Student: The target is a bacterial translation initiation factor: MAKLRIEKAGRGGKTVTVVDGLPRNEVFLRELLQELKRACGCGGAVRETAIELQGDLRDRVRDHLTGKGHAVKG

The starting binder is a nanobody: QVQLQESGGGLVQAGGSLRLSCAASGRTSSNLIMAWFRQTPGKEREFVAAITLDTGFTLYADSVKGRLTISRGNAKNTVSLQMNVLKPDDTAVYYCAADDNTDYIQEFYWGQGTQVTVSS

The predicted pose of the binder on its target:
């Protein structure tokens, strides 16, 4: 369900964690972003239908989401 | 194109419990997102909780975490909101909302609301 990857190029070389495969509802995405920001201690934003978090946070995001019983790829 | 029917509101004493229900009908998808919002007079509608019906993924506003629980109901396309340890500040009109994720409309469809009144 949730799909994790990192990106670097085209962003001043900064690493971001992209969380994709999420419901396409703006309220849902914004509330999940706030939850992930608190859980990971990071900045981030909603980008169209994905969440971007500052840093390589795949392990933390995976742990948080799987701890809530949600499937994660990546 | 999605119709929502809330039920279960009423008057309850502080510290008490209520269970709200909402059923969605019409053109729904397996990816339906259902949510509860609440509103007091003179204030903006406040997010309370949401759930994805296909996976059961839940989100809560910080103000209600640990006291209010959203869950999928027994009937298809139904959700409930279990409200425990109610406080007078929980007094509001509670709205059910749904987004079917298959429509070009990316906003919630809204129910008519159900009044919850918590007396001290």

Where do they meet?

Tutor: On the target's P23 to N25 loop, a helical face including V27, F28, E31, L32 and R38, and nearby L65, K68 and H70. Numbering runs sequentially along each chain. All structures and binding effects here are computed, not measured.

Student: In the binder, T58 in CDR2 hydrogen-bonds through its backbone to target K68, and D99 in CDR3 bonds to target N25. Are T58->G and D99->N predicted to leave the target bound more firmly?

Tutor: No, less firmly, by prediction. No reliable pose emerges to explain why, so the starting design remains the parent, the base for further mutations.

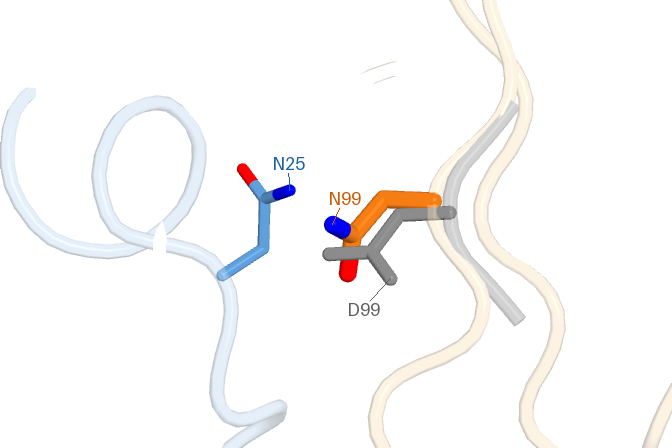
D99->N overlaid on the parent's pose near N25, with the old side chain gray, the new one orange and target residues blue. Only one of the repeated predictions is pictured each time, with dashes for its possible hydrogen bonds; a bond that most other predictions lack is treated as absent in the text.

Student: Binder I33 in CDR1 rests on target P23, and F108 in CDR3 on N25 and V27. How do I33->L and F108->W look?

Tutor: Very promising: predicted binding improves greatly, and both are kept. L33 reaches target N25 and F28, binder T52 takes over P23, and W108 retains its partners. Leucine's shape and the larger ring may both fit better.

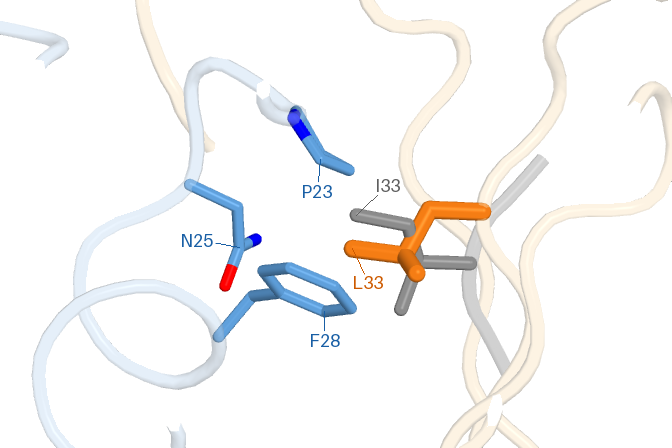
I33->L beside target P23, N25 and F28.

Student: In CDR3, N101 touches target P23 and bonds to R24's backbone. Is weaker binding predicted for N101->Q?

Tutor: No, better binding is predicted, and Q101 joins the parent. It keeps those contacts and also lies against R24, while binder D99 gains a salt bridge to that arginine. The extra methylene probably helps CDR3 settle around it.

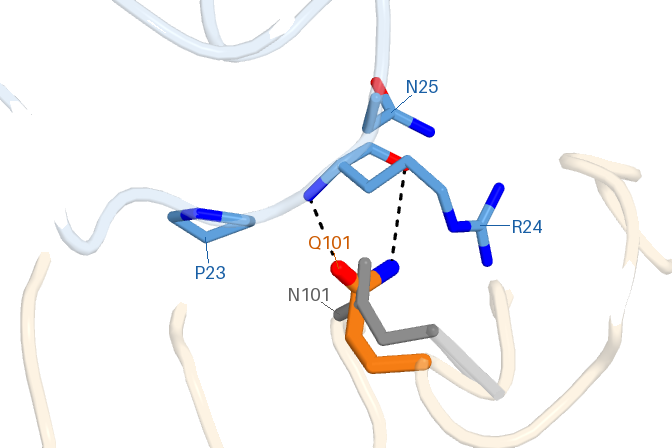
N101->Q beside target P23, R24 and N25.

Student: Binder L33 meets target N25 and F28, while Q106 in CDR3 touches N25 and bonds to E26's backbone. Do L33->I and Q106->P improve or worsen predicted binding?

Tutor: They worsen it in the model. I33 keeps its partners and adds P23, but P106 touches only R24. Proline cannot donate a hydrogen bond, which may matter, though either mutation could be responsible.

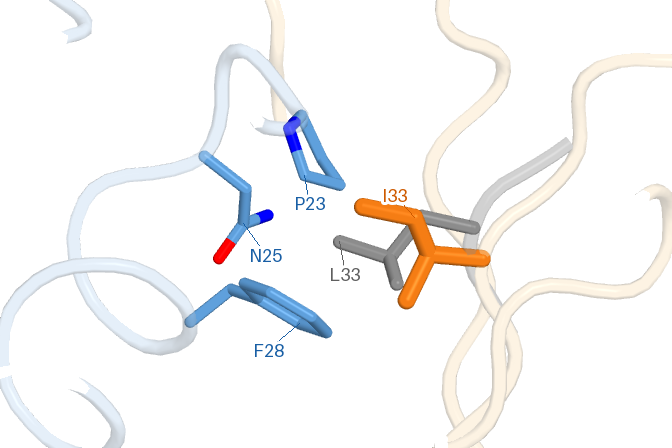
L33->I beside target P23, N25 and F28.

Student: In CDR2, T58's backbone now bonds to target K68 and H70, and L59 covers F28, E31 and L32. Is the modelled grip firmer with T58->D and L59->V?

Tutor: Yes, it is predicted to be firmer, and both carry forward. D58 bonds to both partners and adds a salt bridge to K68, while V59 keeps leucine's contacts. The charge pairing is a plausible contributor.

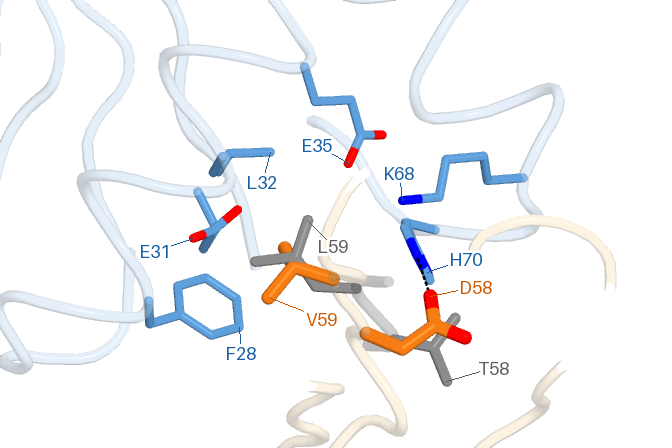
T58->D and L59->V beside target F28, E31, L32, K68 and H70.

Student: How do V59->W, over that same F28 patch, and Q106->D, by target N25 and E26, look?

Tutor: Very poor: predicted binding deteriorates sharply, with no dependable pose. Tryptophan may crowd the helix, or aspartate may repel target E26.

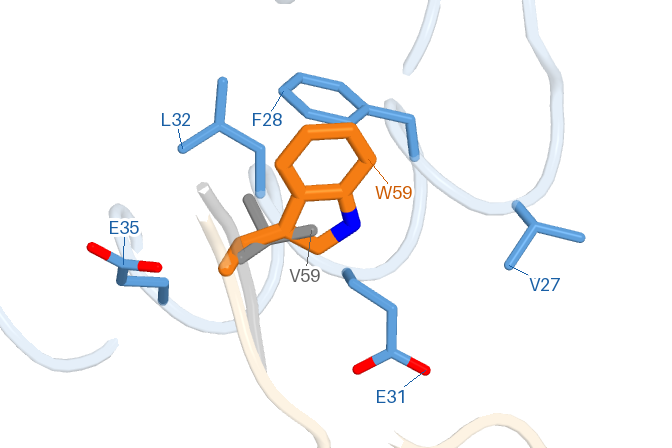
V59->W overlaid on the parent's pose near target F28, E31 and L32.

Student: A50 in CDR2 grazes target F28, and D100 in CDR3 grazes R24. Is weaker binding expected from A50->Q and D100->I?

Tutor: Yes, much weaker binding is expected, and the pose becomes uncertain. Glutamine might lack room, or isoleucine might disturb CDR3, but such faint contacts settle nothing.

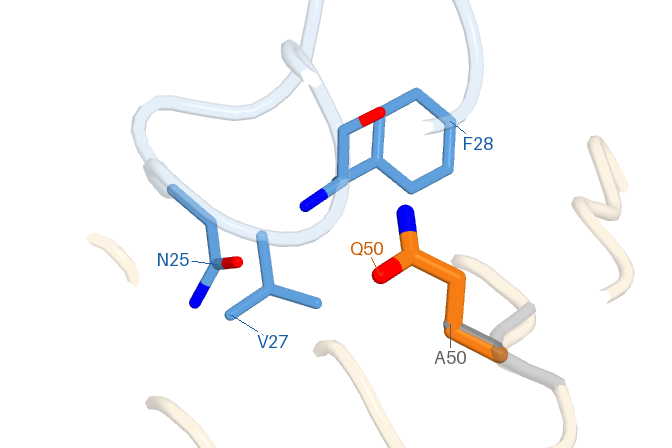
A50->Q overlaid on the parent's pose near target N25, V27 and F28.

Student: Y104 in CDR3 only brushes target R24. Does Y104->N improve or worsen computed binding?

Tutor: Neither; it looks neutral in the prediction, so Y104 stays. Asparagine brushes R24 too, suggesting the ring contributes little.

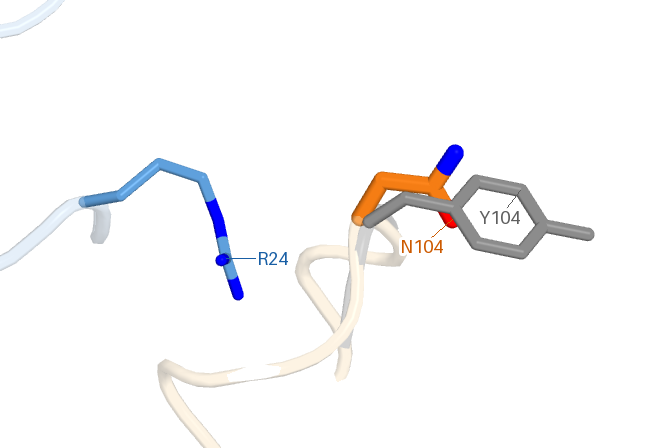
Y104->N beside target R24.

Student: F57 in CDR2 nestles among target L22, F28, L32, L65 and H70, and D103 in CDR3 bonds through its backbone to R24. Are F57->I and D103->E predicted to tighten the hold?

Tutor: No, the modelled hold loosens. E103 keeps its bond, but I57 reaches only F28 and H70. Isoleucine probably underfills this hydrophobic pocket.

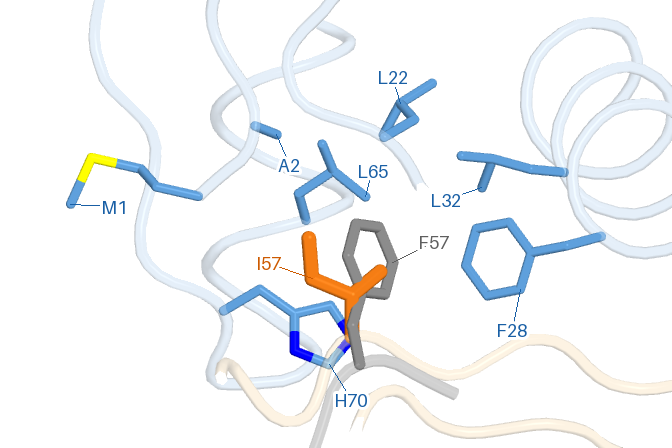
F57->I among target L22, F28, L32, L65 and H70.

Student: How does D103->E look alone, at that contact with target R24?

Tutor: Unremarkable, with predicted binding about unchanged, and D103 stays. The bond persists, presumably because it uses the backbone. That points to F57->I as the previous step's liability.

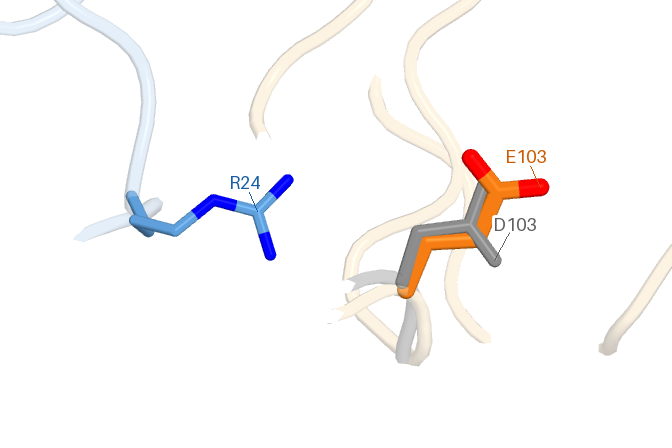
D103->E beside target R24.

Student: Binder Q101 holds target P23 and R24, and W108 lies on N25 and V27. Is weaker binding predicted for Q101->N and W108->F?

Tutor: Yes, weaker binding is predicted. F108 keeps its partners, but N101 no longer lies against R24, and binder D99 and D103 lose their bonds to it. This fits glutamine's earlier benefit, without isolating tryptophan's share.

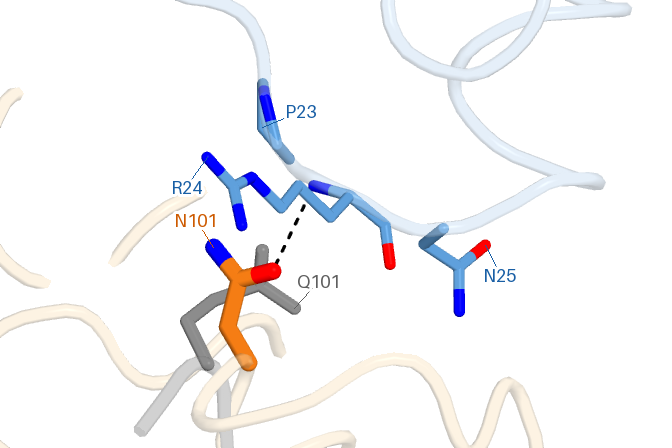
Q101->N beside target P23, R24 and N25.

Student: Take binder L33, on target N25 and F28, and Q106, on N25 and E26. Do L33->S and Q106->K help or hurt?

Tutor: They hurt predicted binding badly. Neither new residue holds a steady contact, and several CDR3 links to R24 vanish. Serine is probably too small to cover F28, and lysine may sit poorly near positive R24.

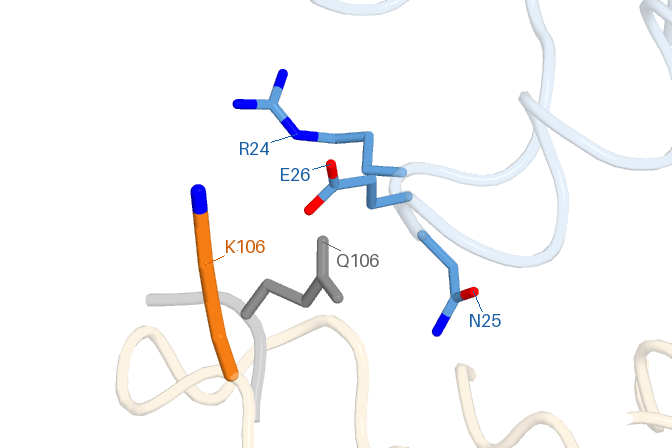
Q106->K near target R24, N25 and E26.

Student: In CDR2, T52 touches target P23 and G56 skims H70. Is predicted binding firmer with T52->L and G56->W?

Tutor: No, it is computed to be less firm. The contacts remain much the same, so they don't explain the loss.

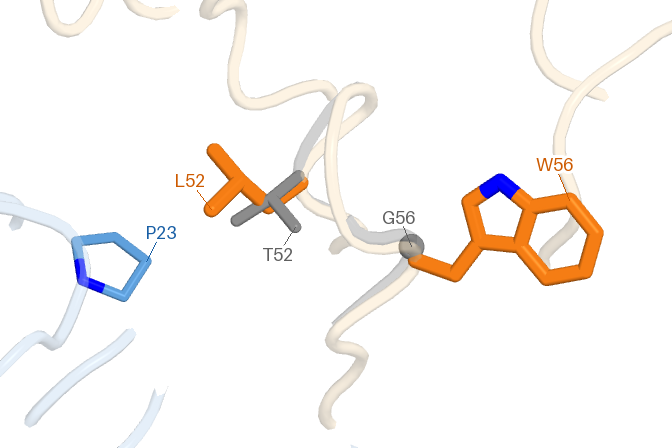
T52->L and G56->W, with target P23.

Student: Binder V59 covers target F28, E31 and L32, and D103 bonds to R24. How does V59->L look with D103->E?

Tutor: Predicted binding is about level, so the parent stands. L59 covers the same residues, suggesting either aliphatic side chain serves. E103 only grazes R24, and binder D58 loses its bonds to K68, so that salt bridge may not be essential.

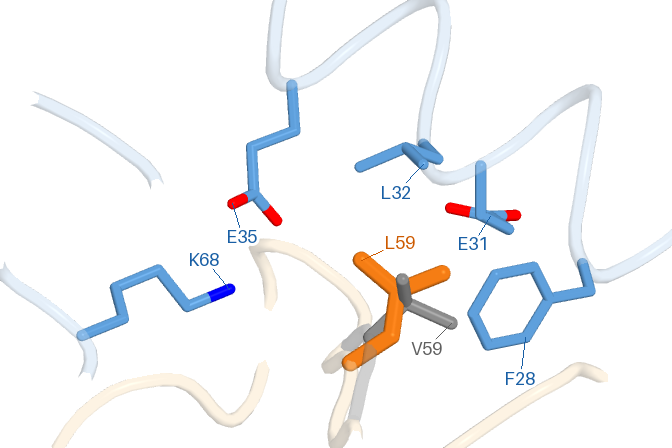
V59->L beside target F28, E31 and L32.

Student: Is weaker binding expected from F57->D, in the target pocket lined by F28, L32 and L65?

Tutor: Yes, far weaker binding is expected, with no trustworthy pose. Aspartate would give up the ring's packing and bury a charge, both probably costly.

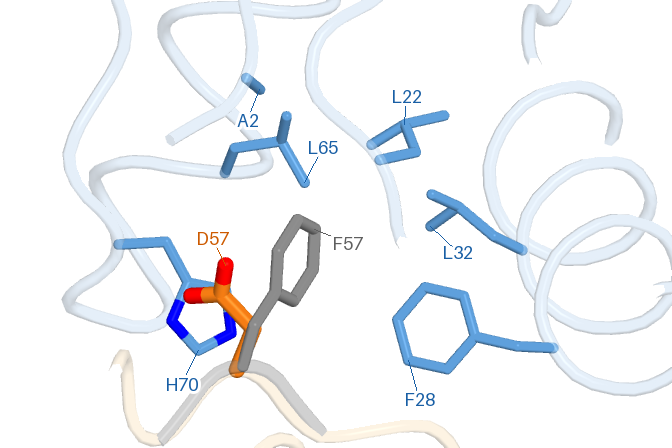
F57->D overlaid on the parent's pose among target L22, F28, L32, L65 and H70.

Student: Binder D58 engages target K68 and H70, while I105 in CDR3 grazes R24. Do D58->S and I105->Y improve or worsen modelled binding?

Tutor: They worsen it, by prediction. S58 bonds to both partners through its backbone but cannot form the salt bridge. Y105 finds no steady contact, and binder D99 and D103 lose their bonds to R24. Either disruption could contribute.

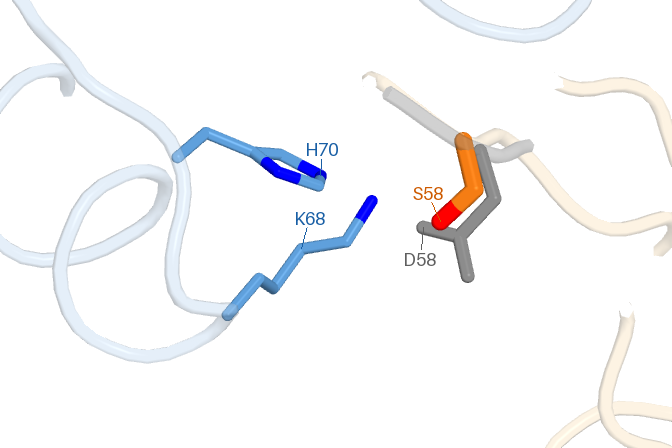
D58->S beside target K68 and H70.

Student: Which design is best overall?

Tutor: The one carrying I33->L, T58->D, L59->V, N101->Q and F108->W, predicted to bind far better than the start, with a confidently modelled interface: QVQLQESGGGLVQAGGSLRLSCAASGRTSSNLLMAWFRQTPGKEREFVAAITLDTGFDVYADSVKGRLTISRGNAKNTVSLQMNVLKPDDTAVYYCAADDQTDYIQEWYWGQGTQVTVSS

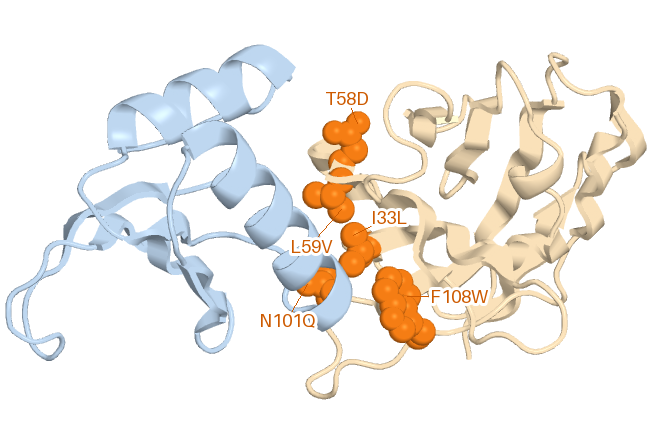
The final complex, with the target pale blue, the binder pale orange and side chains that differ from the start as orange spheres.

Student: So what does this target want from a binder?

Tutor: The predictions favor hydrophobic cover around target F28: phenylalanine at binder position 57, leucine at 33, and valine or leucine at 59. Binder W108 and framework F47 cover target V27. Along the target's P23 to E26 stretch, they favor glutamine at binder 101, supported by D99 and Q106. At the edges, binder D58 and D62 pair with target K68 and R38, while 103 and 104 tolerate the substitutions tried.

The clearest thing to avoid is a smaller or charged residue at 57. Added bulk at 50, 52, 56, 59 or 105, serine at 33, and proline or a charge at 106 also warrant caution, though each appears only alongside another mutation.